# Reading the interface between a helical minibinder and YqfC

A phenylalanine on a β-strand offers its aromatic ring to both helices of a small binder. It belongs to the target, sporulation protein YqfC from Thermoactinomycetaceae, at a site that mixes nonpolar side chains, accessible backbone groups and charged loop residues.

The target sequence is: MRKMSSKLRKRAFQWLDLPSDVTSDVPRIQMIGSHQIAVENYREVTHFSDGELRLRLSEGSLRITGAQLTIRAIYRDEVWIEGNIHGIEFAK

The 68-residue starting binder is: SDEERKERIRETIRAVEHLLAVLRASLSKAQNAPDAGSPEGQRQIRALKRQIAYNKEFLADLKADLAQ

The predicted pose of the binder on its target:
Amino acid sequence: MRKMSSKLRKRAFQWLDLPSDVTSDVPRIQMIGSHQIAVENYREVTHFSDGELRLRLSEGSLRITGAQLTIRAIYRDEVWIEGNIHGIEFAK
Amino acid sequence: SDEERKERIRETIRAVEHLLAVLRASLSKAQNAPDAGSPEGQRQIRALKRQIAYNKEFLADLKADLAQ
């Protein structure tokens, strides 16, 4: 668990420098293959296990399912997940 | 500005502290589950412990950066 590299710390600082007027109401999801997913403009983590991550959004929630899920980085409005991603589901 | 950066760090600290609370609750649930001794239960417990340790280190880094 000493994988919090200078890269991840540097990325955290990049987000800390963003202007506060960036739109924060619309969640954005980026996937890199089936192994990495970033969720921008989330509101809070509500559940985590190695098979499931749940996030509250501005409206509704997001459920990410998979295997060997880990949270690689978390910031005030972005979370990075790695693992074998099986599904993504929006709910009210 | 430096004040804006520090406020973003404080907000990230709060997010990490909240995540740690969620992880600790999940760990307690996993440790008390009927299948805690199974290979699947132990894998989940190990994963949660790793996530907690990782985020405690990140939290310490954030607090050190805020003091600068």

Structures and binding changes here come from a computer model's assessment of predicted interfaces, not from measurements. Each step makes one or two replacements in the running best, which is initially the starting binder.

## The nonpolar core and the second helix

Step 1 combines L19F and F58Y. On the binder's first helix, L19 rests against target V45, I71 and I74, while F58 on the second meets target M4, A12, I74 and Y75. Computed binding goes down, and the pair is dropped. The model cannot place the variant reliably, but a bulkier ring at 19 or an added hydroxyl at 58 might disturb nonpolar packing.

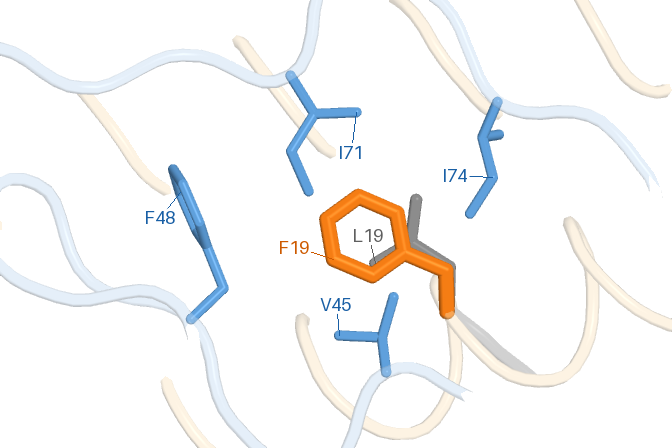
L19F is overlaid on the earlier pose, with the old side chain gray, the new one orange, and target V45, F48, I71 and I74 blue. In every panel, a dashed line is a polar contact in that particular model; only those that persist from model to model count as bonds in the text.

Step 2 tries P39E, at a second-helix proline with no steady target contact. The replacement is predicted to be harmless, but offers no gain and is not kept. Glutamate finds no lasting partner either, which probably explains the indifference.

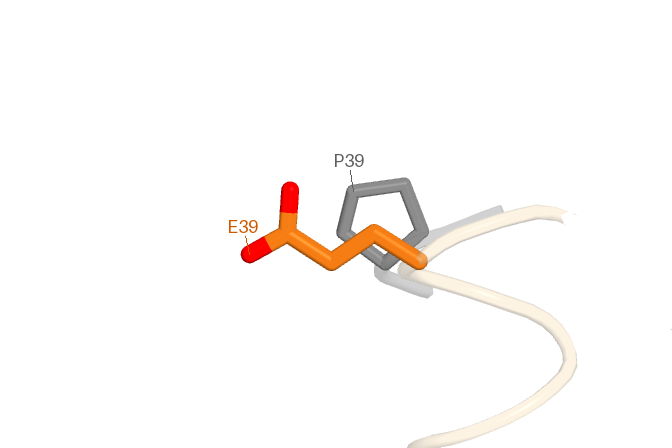
P39E is shown with no target residue near enough to draw.

Step 3 makes Q44Y and Y54D on the second helix. Q44 grazes target S49 and D50, and Y54 hydrogen-bonds to the backbone of target R72. The pair is predicted to be harmful and is discarded. No dependable pose emerges. Aspartate's charge or its weak preference for helices could be responsible, as could the new ring at 44.

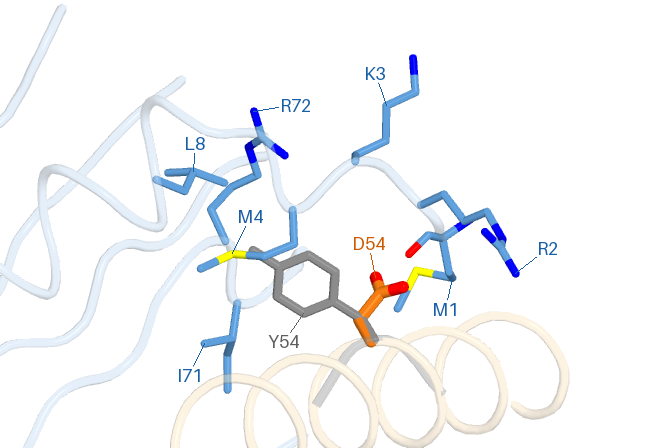
Y54D is laid onto the earlier pose, near target residues including M4, I71 and R72.

Step 4 pairs L48F with F58R. Binder L48 leans on target F48, and binder F58 lies against the patch that includes target I74 and Y75. Computed binding goes down, so the running best stands. The new contacts are uncertain. A charge among nonpolar groups may be costly, though crowding at 48 is also possible.

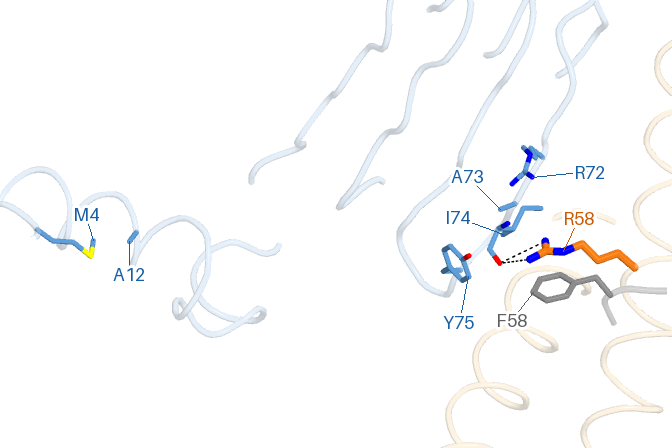
F58R appears with target M4, A12, R72, A73, I74 and Y75.

Step 5 makes L19E alone, replacing the leucine that sits against target V45, I71 and I74. This is predicted to be harmful, and leucine stays. Although there is no trustworthy pose, the likely cost is that a carboxylate must shed water to enter this patch, where nothing balances its charge.

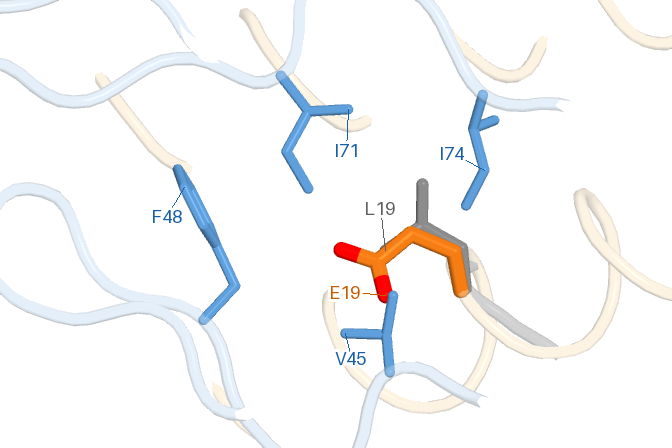
L19E is superimposed on the earlier pose beside target V45, F48, I71 and I74.

## The first helix beside target Y75 and R76

Step 6 introduces E11R where the binder's glutamate lies against target R76 and forms a salt bridge with it. Computed binding goes down, and E11 is retained. The model settles on no clear arrangement, plausibly because an attraction has become a repulsion between arginines.

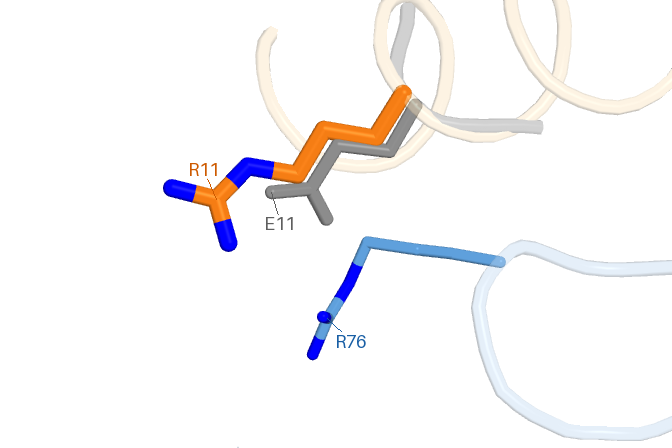
E11R is shown beside target R76.

Step 7 makes T12N. The binder's threonine touches target Y75 and hydrogen-bonds to the backbone of target R76. Computed binding goes up sharply, and this variant becomes the running best. Asparagine keeps the same contacts while the pose shifts, so the partners alone do not explain the gain. Its amide reaches farther than threonine's hydroxyl and may allow the helix to sit more comfortably.

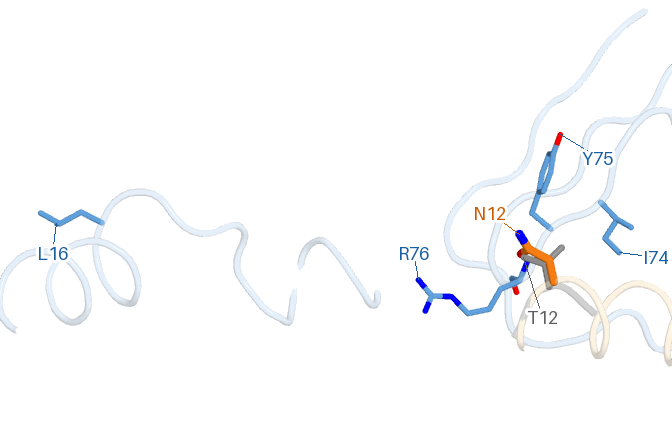
T12N appears among target L16, I74, Y75 and R76.

Step 8 combines N12W and Q44K, replacing the asparagine against target Y75 and R76 and the glutamine that initially skimmed target S49 and D50. The pair is predicted to be very harmful and is rejected. No reliable pose is available. Tryptophan may be too large to reproduce the backbone hydrogen bond, but its effect cannot be separated from lysine's.

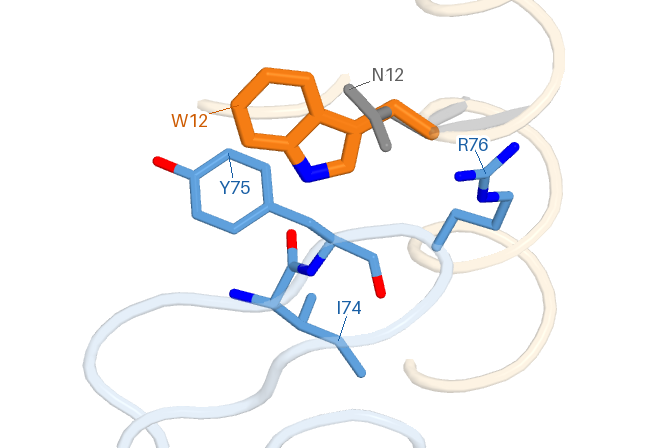
N12W is overlaid on the earlier pose with target I74, Y75 and R76.

## Across the target's strands

Step 9 makes L23V and E57Q. Binder L23 rests on target F48, while E57, on the second helix, has no steady target partner. Computed binding goes up by a wide margin, and both replacements join N12 in the running best. V23 still meets F48 and Q57 remains unengaged, so the contacts leave the gain unexplained. A smaller side chain might fit the ring better, or removing a negative charge might help.

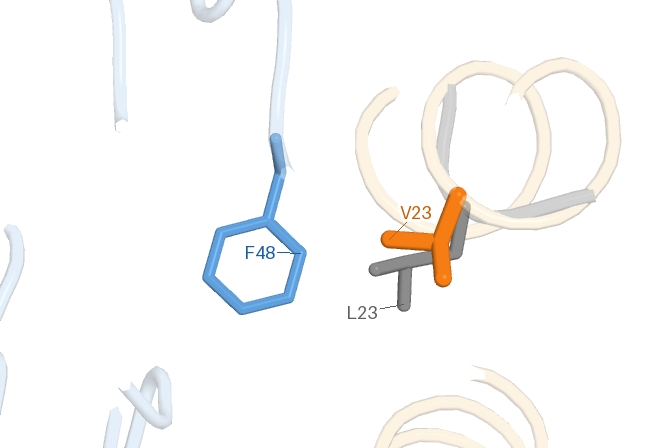
L23V is shown against target F48.

Step 10 brings Y54I and F58M. In the running best, Y54 lies against target R72 and hydrogen-bonds to its backbone, and F58 touches target Y75. Together they are predicted to be helpful, and both are carried forward. I54 only brushes target T70 and I71, while M58 settles against target R72 and A73. Flexible methionine may follow the strand well enough to offset the lost hydrogen bond, although either replacement could supply the gain.

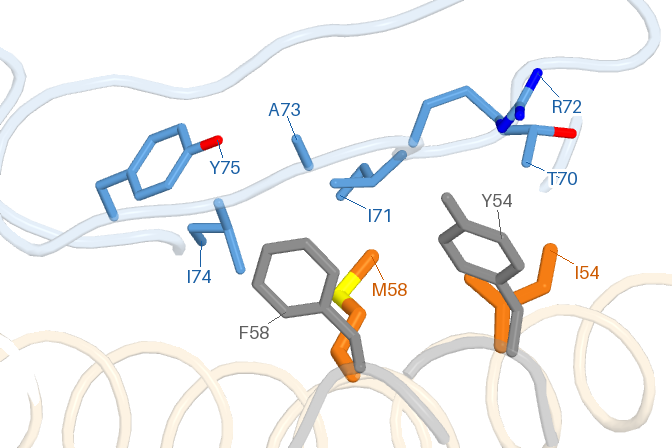
F58M and Y54I appear along target residues T70 to Y75.

Step 11 tries H18N with N55D. Binder H18 contacts target E44 and hydrogen-bonds both to it and to the backbone of target V45, whereas N55 has no regular partner. Computed binding holds about level, and neither replacement is kept. N18 preserves the backbone bond but loses E44. Elsewhere, binder V22 gains target T46, and M58 trades target R72 for I74. These shifts may compensate, or the E44 contact may matter little.

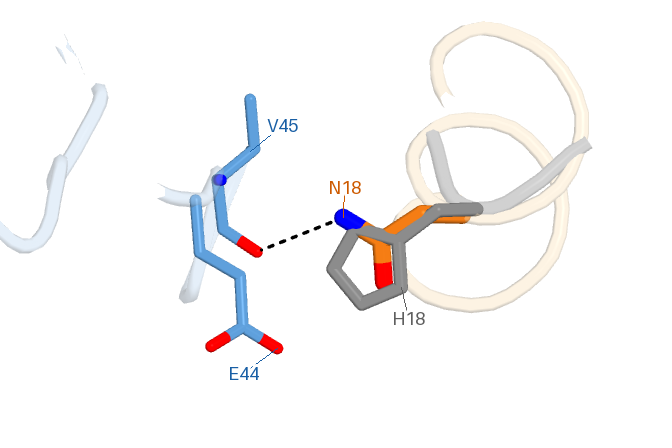
H18N is drawn with target E44 and V45.

Step 12 combines E11Q, at the salt bridge to target R76, with V23W, at the contact with target F48. Computed binding goes down steeply, and the running best is unchanged. The variant cannot be placed with confidence. Glutamine lacks the charge for a salt bridge and tryptophan is much larger than valine, so either or both could be responsible.

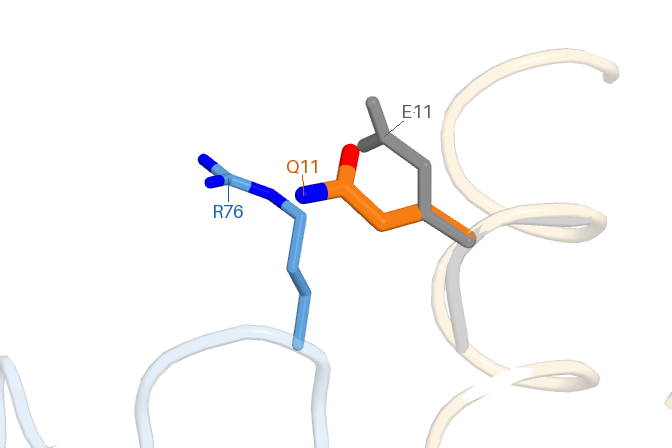
E11Q is laid onto the earlier pose next to target R76.

## The rim near target D50

Step 13 makes R43K on the binder's second helix, where arginine only grazes target D50. The replacement is predicted to be harmless, without enough benefit to be adopted. Lysine keeps both the positive charge and the glancing contact, probably leaving the interface much as it was.

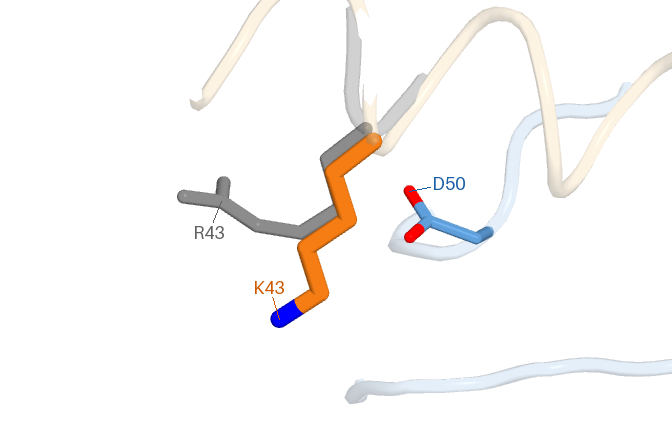
R43K is shown near target D50.

Step 14 replaces the same arginine beside target D50 with a short, nonpolar residue, R43V. Computed binding is essentially unchanged, and R43 stays. Valine also brushes D50, which suggests that opposite charges contribute little here. Charges at a rim are often screened by water.

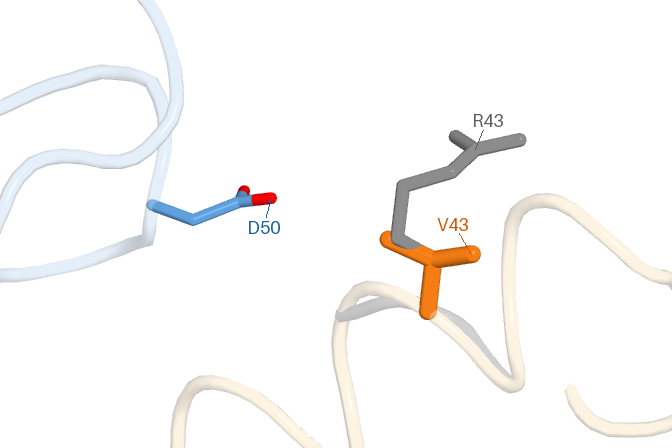
R43V appears near target D50, with the old binder laid onto the new pose.

## Along the contact face of the first helix

Step 15 pairs A15W with V16H. Binder A15 sits against target Y75, and V16 against target I74. The combination is predicted to be strongly harmful and is dropped. W15 spreads over target Y42, R43, Y75 and R76, and H16 still touches I74, but binder N12 loses its hydrogen bond to the R76 backbone. The added bulk may displace that bond, and polar histidine may suit I74 poorly. A broader contact need not be a better one.

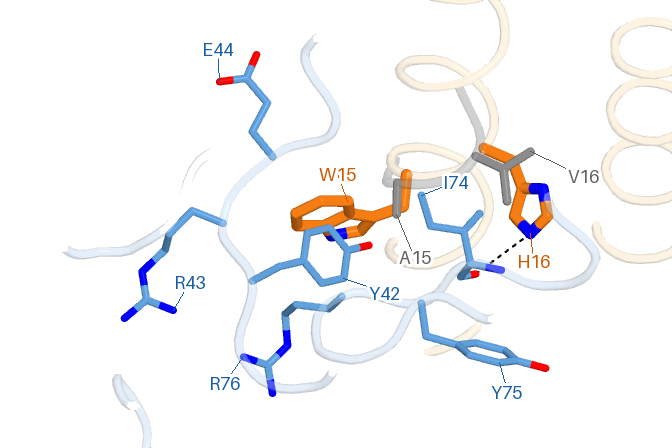
A15W and V16H are shown with target Y42, R43, E44, I74, Y75 and R76.

Step 16 makes V22I, enlarging a binder residue that meets target V45 and H47. Computed binding stays about the same, so valine remains. Isoleucine keeps those partners and also reaches target T46. There seems to be room for the extra carbon, but little reward for it.

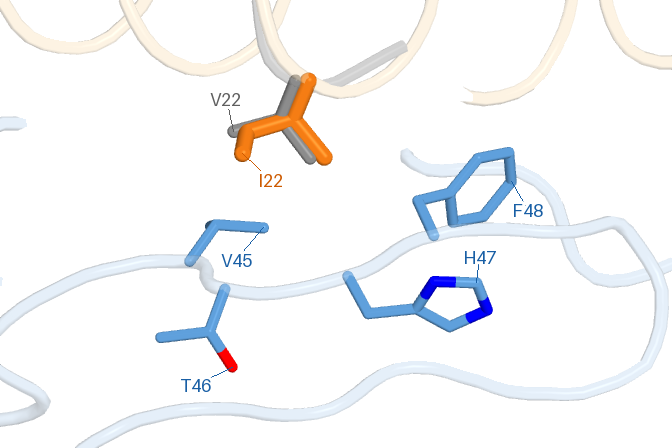
V22I is drawn beside target V45, T46, H47 and F48.

Step 17 tests E11Y by itself, replacing the salt-bridge partner of target R76. It is predicted to be harmful, and glutamate is kept. Tyrosine still lies against R76, but the salt bridge is gone. Together with E11R, this suggests that the negative charge matters beyond simple contact.

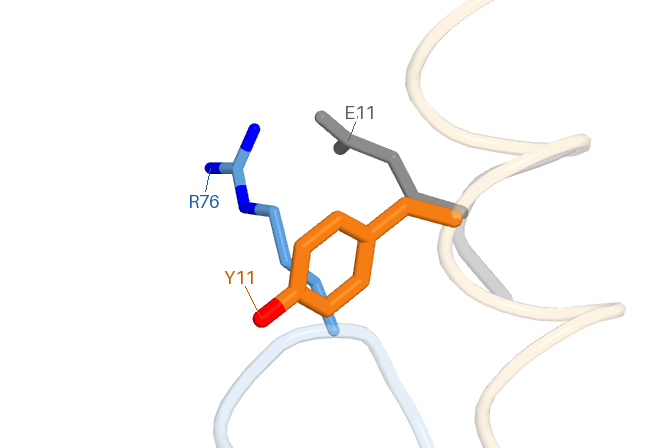
E11Y appears next to target R76.

Step 18 combines L19P and R43Y. Binder L19 nestles against target V45, I71 and I74, while binder R43 skims target D50. Computed binding goes down heavily, and neither replacement survives. P19 retains V45 and I74 but loses I71, Y43 lightly touches target D50 and Q68, and binder M58 gains target I74. Proline is the likelier cause, since it disrupts helical hydrogen bonding and position 43 has tolerated other residues, but this pair does not isolate it.

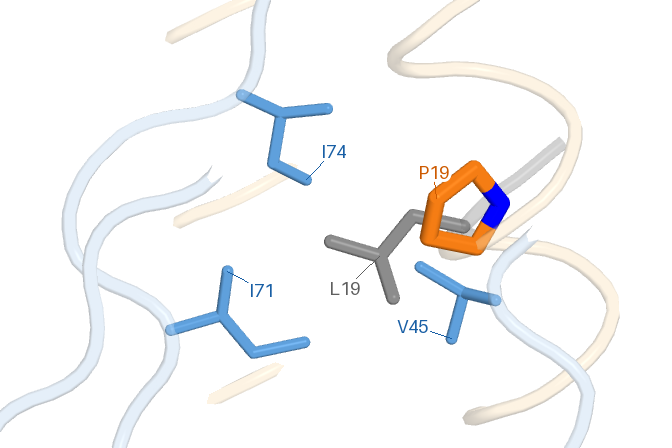
L19P is shown with target V45, I71 and I74.

## The whole interface

The best design overall comes from step 10 and carries T12N, L23V, Y54I, E57Q and F58M. Its computed binding is far above that of the start, and its interface is modelled with confidence.

Its sequence is: SDEERKERIRENIRAVEHLLAVVRASLSKAQNAPDAGSPEGQRQIRALKRQIAINKQMLADLKADLAQ

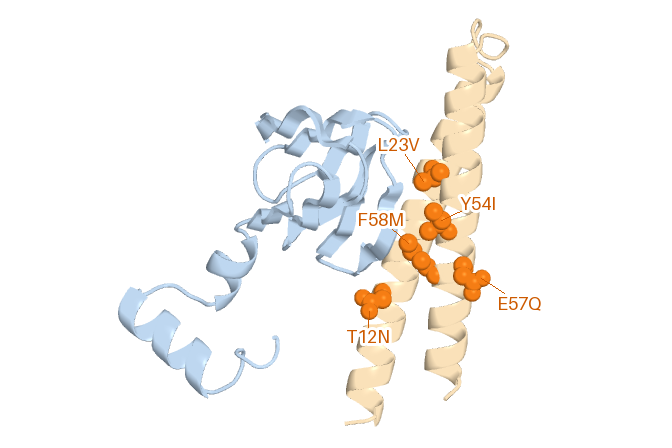
The final complex shows the target in pale blue and the binder in pale orange, with side chains that differ from the start as orange spheres.

The predictions favor a binder with a nonpolar center and well-placed polar groups around it. Binder L19 covers target V45, I71 and I74, while V23 and L48 meet target F48. Beside target R76, single replacements support a negative charge at binder position 11 and asparagine at 12. Binder H18, S26 and Q51 add hydrogen bonds to the target backbone, though the latter two are never varied. Valine at 23 with glutamine at 57, and isoleucine at 54 with methionine at 58, are supported only as pairs.

Binder positions 22, 39 and 43 appear to tolerate the residues tried. The predictions argue against a charge at 19 and against losing the salt bridge at 11. With less certainty, because the evidence comes from paired replacements, they also favor keeping proline out of position 19 and large rings out of positions 12, 15, 16, 19 and 23.